Side-chain chemistry at the interface of a minibinder and a helix-turn-helix regulator

The target is a bacterial helix-turn-helix transcriptional regulator, with the sequence: MEYYQKQPHQGKYKNPTDCPVINTLSLISGKWKMVIFWAIVNDINRFGAIMKAVPDISKRMLTKELRELEMDELVSRQVYAEVPPRVEYSLTDRGKSLMPILEEMKRWGEMNFDQSSTQAYK

The starting design is a 68-residue, three-helix minibinder, with the sequence: SIQEIFDFIIDYINYLENEEEMKKLYEIAEKYVEEIVKEFSPEEAEIIRKEFEKQFKEAKEIKKELDQ

Predicted starting complex, target first:
């Protein structure tokens, strides 16, 4: 049996988690994910540097968010053998593919919200 | 710097798979701390060692919580 999407006549149960927009939002939702993602885009890409750049984030929360971003294949973690070893994060190809979407969301926000609230994100 | 060592600990510890690796990380980090404290008074050195123990313990607790 083939699956059909007949939304106007299907008032009972819908499967909103199958929506591509909802699925995309689930990757980037939450207070911290986009701020961390943007920090990495701007080469603020080590744990301590991100902690300093993102006010009020805890070590626990940053650890959790970085694990989720890595698990979702949006960022990758690289360990360099130095003394002491250095750990850096960077965008994957999948993470980079989100950039056009994020730029349009940023542009929409700049046009539709108070400049002070939009610009608070350094 | 000392802060760079602490940041390295929290970041690196989260990807270790067993207690043997954890012990090796502790020993490596402790050696770096002992090199740094050579330039400090005995009193300052002890403060730094206590902070290292606190930071390492916190990092282990975060890892344990998130691994669950």
């Amino acid at each position: 049996m083939e699956y059909y999407q007949k939304q106007p006549h299907q008032g009972k149960y819908k499967n909103p988690t199958d929506c591509p927009v909802i699925n995309t939002l689930s990757l980037i939702s939450g207070k911290w994910k986009m701020v961390i993602f943007w920090a990495i885009v701007n080469d603020i890409n080590r744990f301590g540097a991100i902690m300093k750049a993102v006010p009020d984030i805890s070590k626990r929360m940053l650890t959790k968010e970085l694990r989720e971003l890595e698990m979702d294949e949006l960022v990758s973690r690289q360990v360099y053998a130095e003394v002491p070893p250095r750990v850096e994060y960077s965008l994957t190809d999948r993470g980079k593919s989100l950039m056009p979407i994020l730029e349009e969301m940023k542009r929409w926000g700049e046009m539709n919200f108070d400049q002070s609230s939009t610009q608070a994100y350094k | 710097s000392i802060q760079e060592i602490f940041d390295f600990i929290i970041d690196y510890i989260n990807y270790l798979e067993n207690e043997e690796e954890m012990k090796k990380l502790y020993e490596i980090a402790e050696k770096y701390v002992e090199e740094i404290v050579k330039e400090f008074s005995p009193e300052e050195a002890e403060i730094i060692r206590k902070e290292f123990e606190k930071q390492f313990k916190e990092a282990k607790e975060i890892k344990k919580e998130l691994d669950q």

The site on the target comprises helical residues (Phe47, Gly48, Lys59, Arg60, Thr63, Lys64, Arg67, Glu70), strand residues (Arg77, Val79, Val87, Tyr89) and loop residues (Arg46, Val83, Pro84, Pro85). The binder's first helix runs across Phe47 and the strands, its second touches the loop at Val83 and Pro84, and its third lies along the basic stretch from Lys59 to Arg67. All structures and all effects of mutation described here are computed, not measured. Each design is made from, and compared with, the baseline, meaning the best design so far. Mutations always refer to the binder.

Relative to the starting design, the binder carrying Y15I+E58L+I62E shows a large loss of predicted affinity. Originally, Tyr15 hydrogen-bonds to the target's Glu70, Glu58 pairs with its Lys59, and Ile62 rests against its Lys59, Arg60 and Thr63. The variant has no reliable modelled pose, and the three mutations cannot be separated.

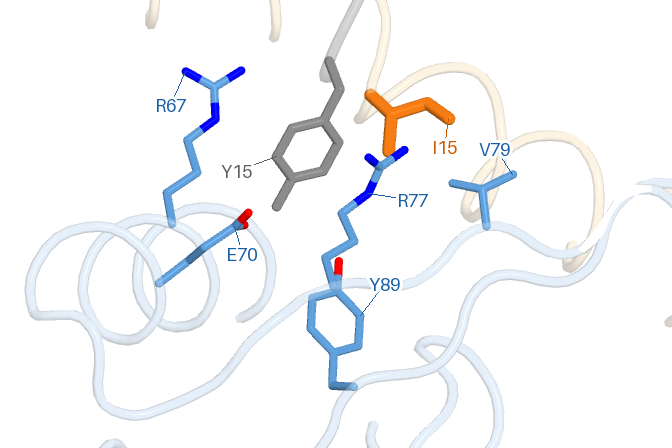
Y15I is laid onto the earlier pose near target Glu70 and Arg77, with the old side chain gray, the new one orange and the target's residues blue. Throughout, dashed lines are the polar contacts of just the one model drawn; some don't hold up in repeat predictions, and the text doesn't count them.

D11V+Y12E+Y15H is a predicted gain for binding and becomes the baseline. In the first helix, Val11 keeps the packing of Asp11 against the target's Phe47, Val87 and Tyr89, giving up a hydrogen bond to Tyr89 but removing a charge from a largely nonpolar patch. Glu12 forms a salt bridge with target Arg77, where Tyr12 lay against Val79. His15 hydrogen-bonds to both target Glu70 and Arg77, whereas Tyr15 bonded only to Glu70. Any of these may contribute.

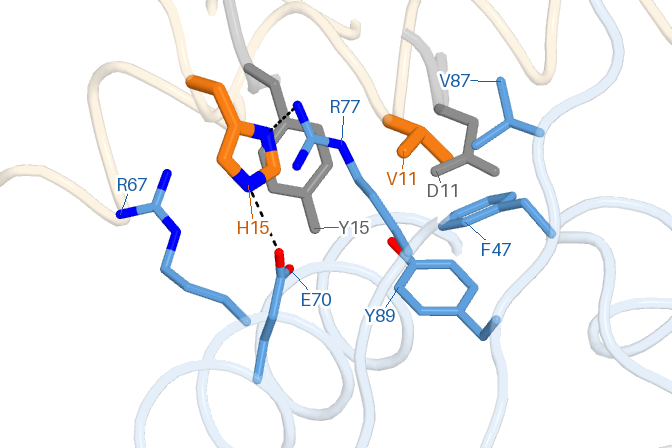
D11V and Y15H are shown with target Phe47, Glu70, Arg77, Val87 and Tyr89.

Introducing I62K brings a steep decline in predicted binding, and no dependable pose emerges. Ile62, in the third helix, packs against the target's Lys59, Arg60 and Thr63. Lysine probably replaces a snug nonpolar fit with a positive charge between two others.

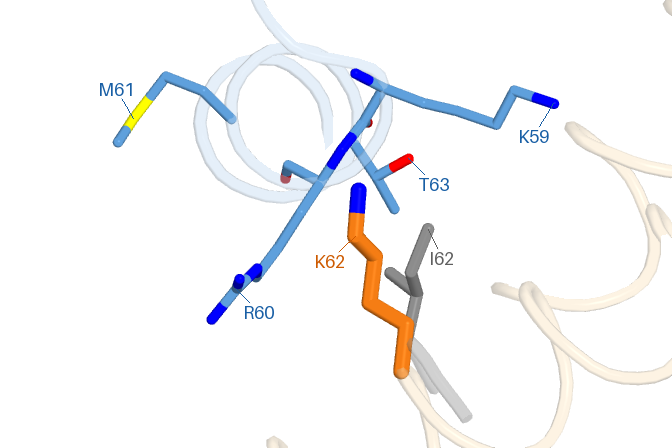
I62K is laid onto the earlier pose beside target Lys59, Arg60 and Thr63.

In the D7S+V11F+L66E variant, predicted recognition of the target is far poorer than in the baseline. The mutations remove Asp7, which hydrogen-bonds to the backbone of target Gly48, enlarge the residue facing target Phe47, Val87 and Tyr89, and put a charge where Leu66 packs against target Thr63, Lys64 and Arg67. The pose is too uncertain to show which matters most.

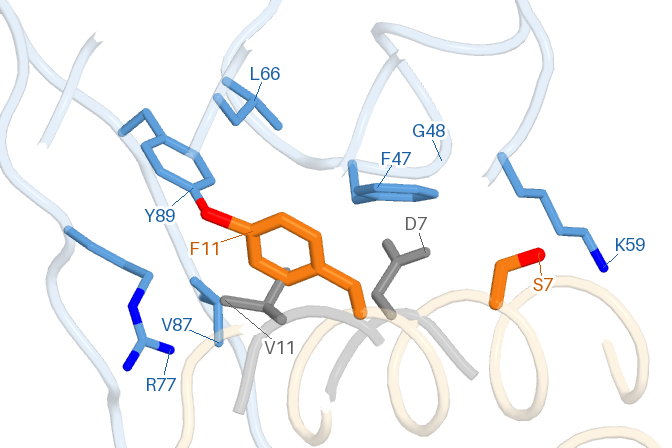
V11F and D7S are shown with target Phe47, Gly48, Val87 and Tyr89.

Benchmarked against the baseline, I62V ranks far lower for predicted binding. Valine still touches the target's Arg60 and Thr63 but no longer reaches Lys59. Elsewhere, binder Glu58 stops packing on Lys59, and Val11 loses target Val87 and Tyr89. A single methylene group thus appears to help seat both helices.

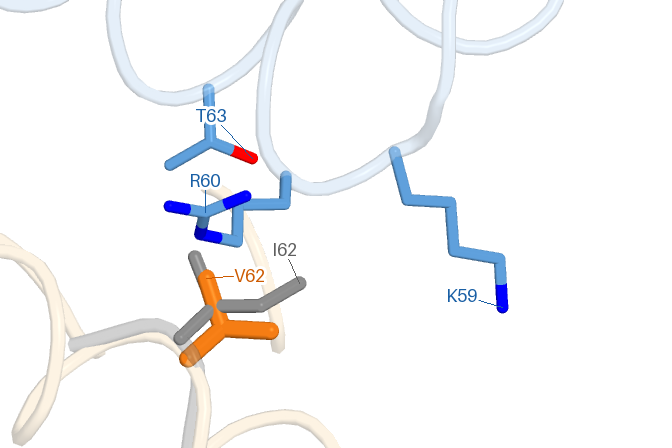
I62V is shown with target Lys59, Arg60 and Thr63.

The binder carrying I10F+N14Q+H15Y shows essentially no change in predicted affinity, so the baseline stands. Phe10 contacts the target's Phe47 and Lys59, as Ile10 does. Gln14 keeps the hydrogen bond of Asn14 to target Arg67 and also reaches Thr63, while Tyr15 lacks the histidine's bond to target Arg77. The effects may be individually small or may cancel.

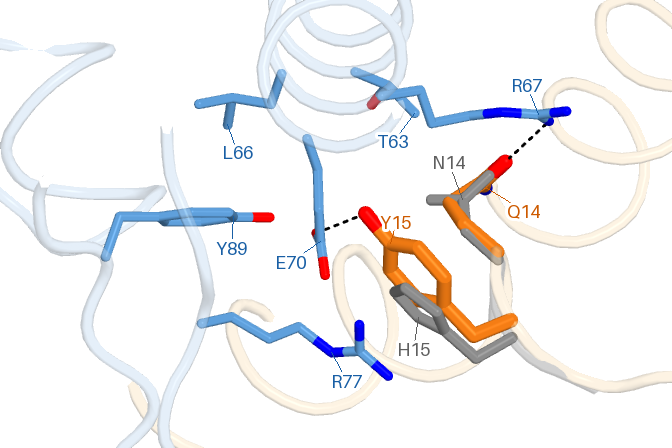
H15Y and N14Q are shown with target Thr63, Arg67, Glu70 and Arg77.

E12Y is a predicted loss for binding. Restoring the original tyrosine exchanges the salt bridge to target Arg77 for a glancing contact. This suggests that Glu12 supplies at least part of the earlier gain from D11V+Y12E+Y15H.

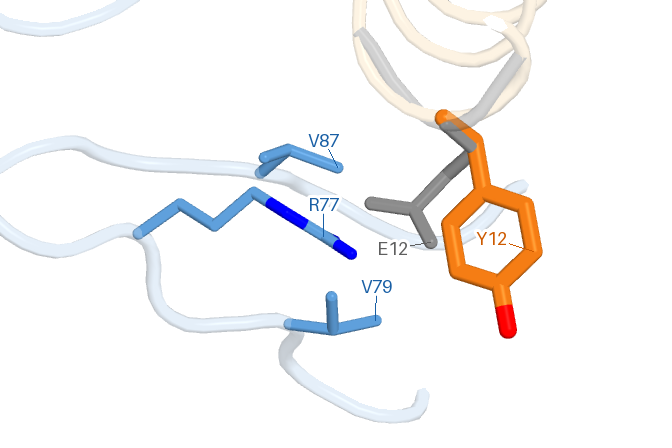
E12Y is shown with target Arg77, Val79 and Val87.

With L66E, predicted binding declines sharply and the binder cannot be placed with confidence. Glutamate might seem suited to the target's Lys64 and Arg67, but Leu66 packs against these residues and Thr63. Lysine and arginine have long nonpolar stems, and covering them appears to matter more here than matching their charge.

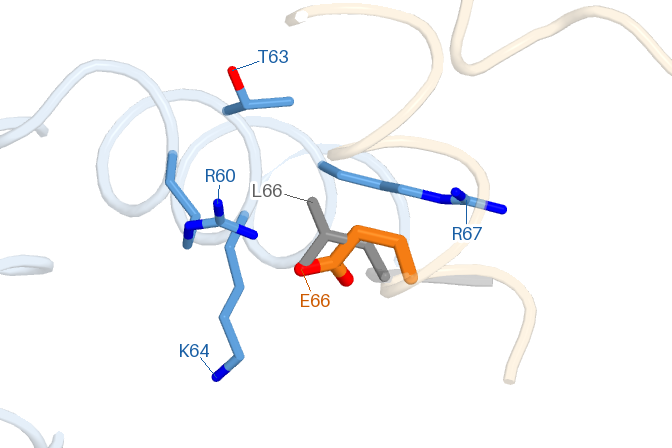
L66E is shown with target Thr63, Lys64 and Arg67.

In the L66W variant, modelled recognition is far poorer than in the baseline. Tryptophan keeps the target's Lys64 and Arg67 and reaches Met71, but leaves Thr63. The hydrogen bonds to Arg67 from the backbone of binder residue 66 and from Asn14 both disappear. The large ring probably cannot settle where leucine does.

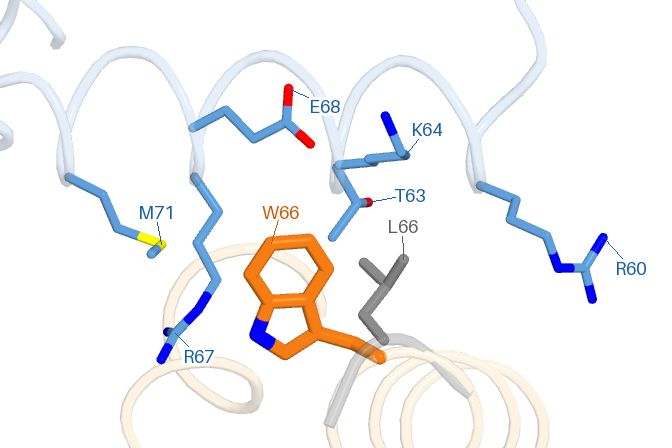
L66W is shown with target Thr63, Lys64, Arg67 and Met71.

Set against the baseline, E58R ranks lower for predicted binding. Glu58, in the third helix, packs against target Lys59 and forms a salt bridge with it, whereas arginine only grazes target Arg60. The likely cost is a lost ion pair and an added positive charge beside a basic surface.

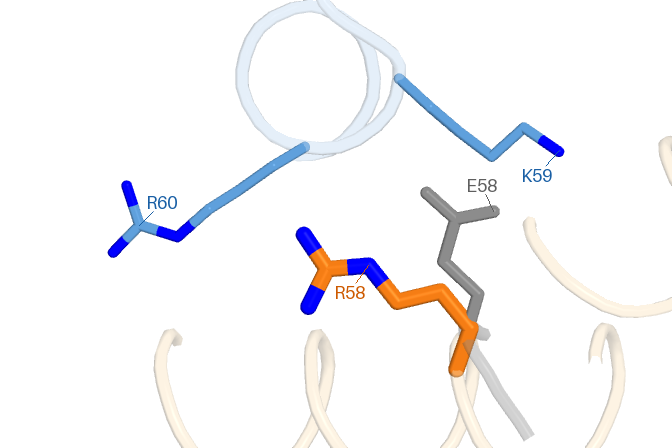
E58R is shown with target Lys59 and Arg60.

The binder carrying I10R shows a loss of predicted affinity. Arginine retains the isoleucine's contacts with the target's Phe47 and Lys59, but brings a like charge close to the lysine. Repulsion may explain the wider loosening, in which binder Gln55 and Asn14 lose their hydrogen bonds to target Lys59 and Arg67, respectively.

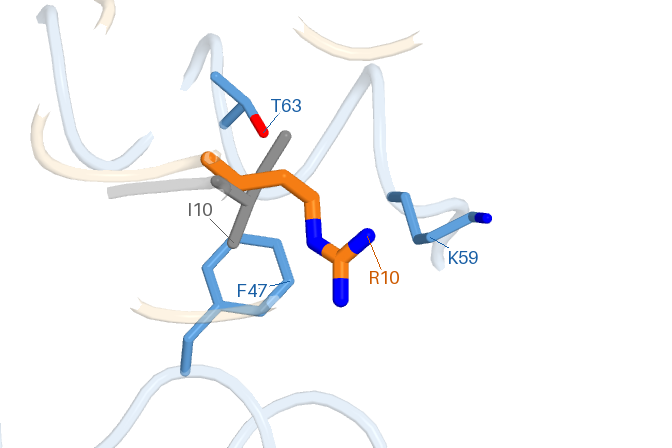
I10R is shown with target Phe47, Lys59 and Thr63.

I10V+E12G+Q55R is a large predicted loss for binding and yields no trustworthy pose. It shortens the residue on target Phe47, deletes the carboxylate paired with target Arg77, and substitutes a cation for the glutamine bonded to target Lys59. Each could plausibly do harm.

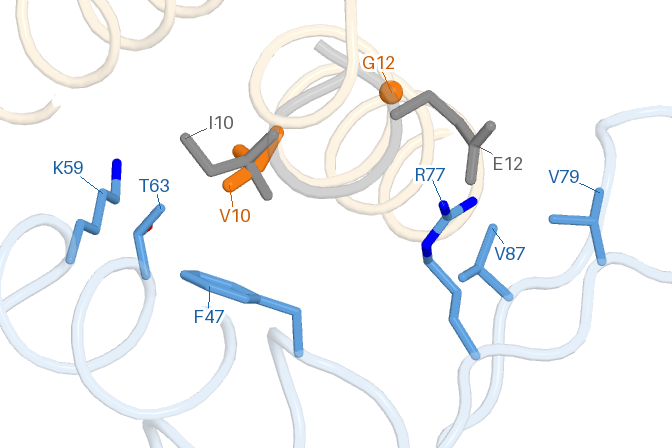
I10V and E12G are shown with target Phe47, Lys59 and Arg77.

Introducing N14Q alone improves predicted binding, and this design becomes the baseline. Longer by one methylene group, glutamine preserves the hydrogen bond to target Arg67 while packing on Thr63. Binder Ile10 also gains contact with Thr63, although Leu66 loses its backbone bond to Arg67. Fuller coverage of the threonine may account for the gain, which I10F, H15Y or both apparently offset earlier.

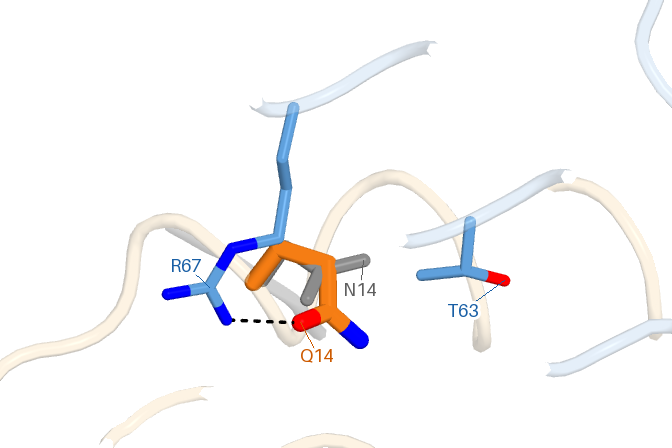
N14Q is shown with target Thr63 and Arg67.

In the E4N+Y32S variant, predicted recognition is improved, and both mutations are carried forward. Asn4 gives up the salt bridge of Glu4 with target Arg46. In the second helix, Tyr32 lay on the target's Val83 and Pro85, while Ser32 touches Pro84. Binder Glu35 and Ile36 now reach Val83 and Pro84, respectively, and Glu12 adds target Val79. Removing the ring may let the loop sit closer, although neither mutation is tested alone.

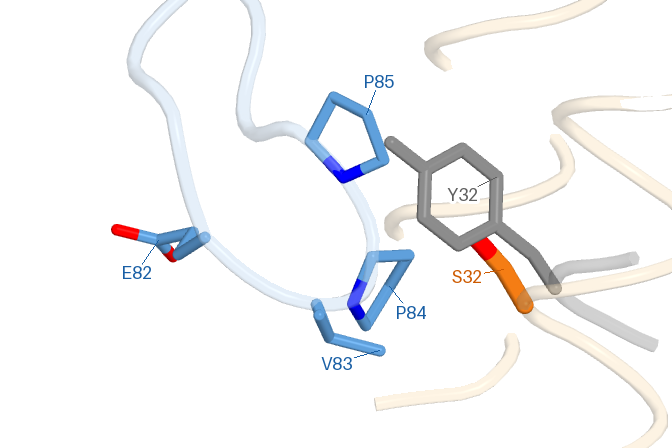
Y32S is shown with target Val83, Pro84 and Pro85.

Benchmarked against this baseline, E35R+E65Q ranks about equally for predicted binding and is not retained. Arg35 packs on target Val83 as the glutamate does, and Gln65 turns a salt bridge with target Arg60 into a hydrogen bond. Unless the effects cancel, neither charge is essential.

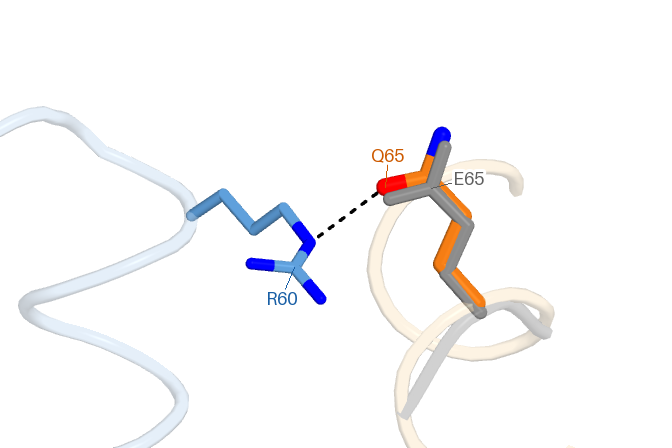
E65Q is shown with target Arg60.

Placed on the current baseline, L66W again shows a loss of predicted affinity, though a less severe one. Tryptophan now keeps all three of the leucine's partners, target Thr63, Lys64 and Arg67, and adds packing and a backbone hydrogen bond at Arg60. Binder Ile10, however, loses Thr63. The extra contacts may come at the expense of fit nearby.

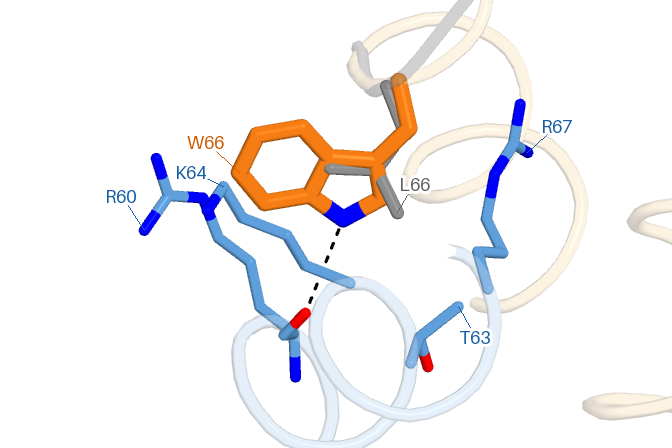
L66W is shown with target Arg60, Thr63, Lys64 and Arg67.

S1T+E12K+I62F is a large predicted loss for binding, with no credible pose. Ser1 only brushes target Pro84, so the other mutations are likelier causes. Lys12 would confront target Arg77 with a like charge, and Phe62 may be too bulky for the space against target Lys59, Arg60 and Thr63.

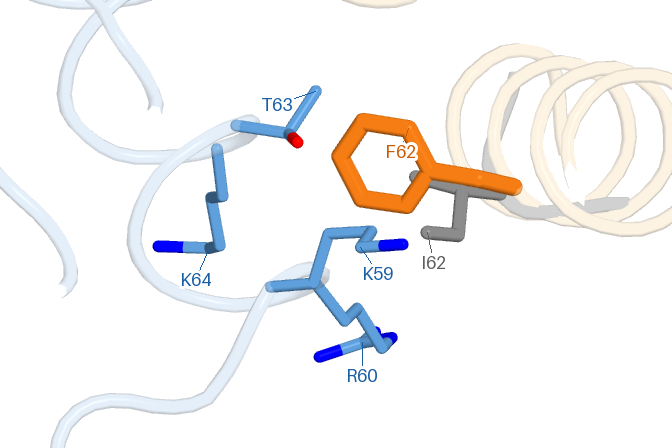
I62F is laid onto the earlier pose beside target Lys59, Arg60 and Thr63.

Introducing E12A causes a steep decline in predicted binding. Glu12 pairs with the target's Arg77 and packs on its Val79, whereas alanine holds no stable contact, and binder Ile10 again loses target Thr63. Since alanine suits helices well, the loss probably reflects the missing side-chain interactions.

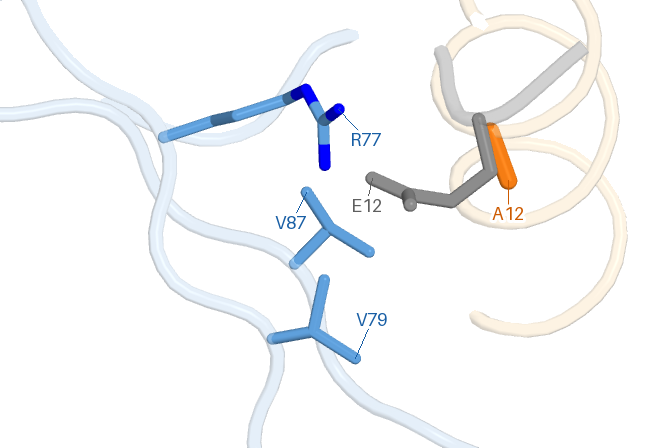
E12A is shown with target Arg77 and Val79.

In the D7E+E12P variant, modelled recognition is far poorer than in the baseline. Glu7 keeps the aspartate's bond to the backbone of target Gly48 and trades contact with Phe47 for a salt bridge with Arg46. Pro12 makes no lasting contact and may distort the first helix. Given the E12A result, losing Glu12 could suffice to explain the outcome.

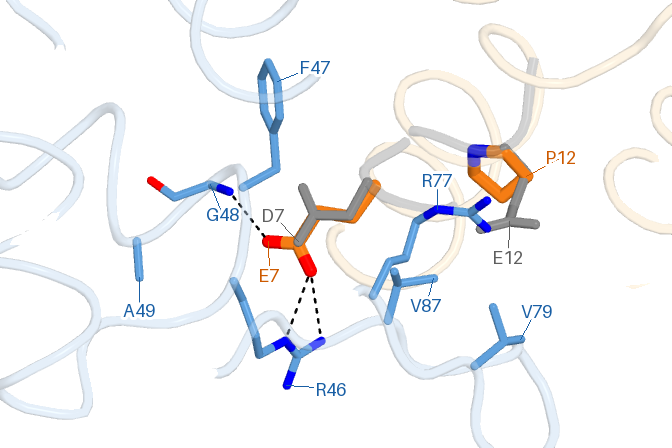
D7E and E12P are shown with target Arg46, Gly48, Arg77 and Val79.

The best design overall carries E4N+D11V+Y12E+Y15H+N14Q+Y32S. It has a confidently modelled interface and is predicted to bind far better than the starting design. Its sequence is: SIQNIFDFIIVEIQHLENEEEMKKLYEIAEKSVEEIVKEFSPEEAEIIRKEFEKQFKEAKEIKKELDQ

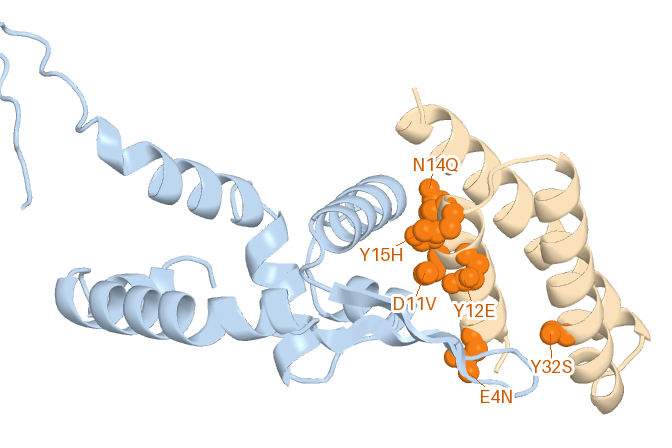
The final complex is shown with the target pale blue, the binder pale orange and the side chains that differ from the start as orange spheres.

For this target, the predictions favor closely fitted aliphatic residues combined with well-placed acids. On the binder's third helix, Ile62 and Leu66 cover target Thr63 and the neighboring basic side chains, and no tested replacement matches either. Glu58 pairs with target Lys59. On the first helix, the clearest preference is for Glu12 opposite target Arg77, with Gln14 spanning target Thr63 and Arg67. Ile10 and Val11 provide nonpolar cover for target Phe47, and His15 bonds to target Glu70 and Arg77, although Val11 and His15 are supported only in combination, as is the small Ser32 beside the proline-rich loop.

The predictions disfavor positive charge at binder positions 10, 58 and 62, near target Lys59, as well as removing Glu12, shortening Ile62, or placing glutamate or tryptophan at position 66. Positions 4, 35 and 65 appear more tolerant. Although the site is strongly basic, the models favor acids where they can meet a charged tip, and nonpolar side chains of the right size where the binder rests on the stems.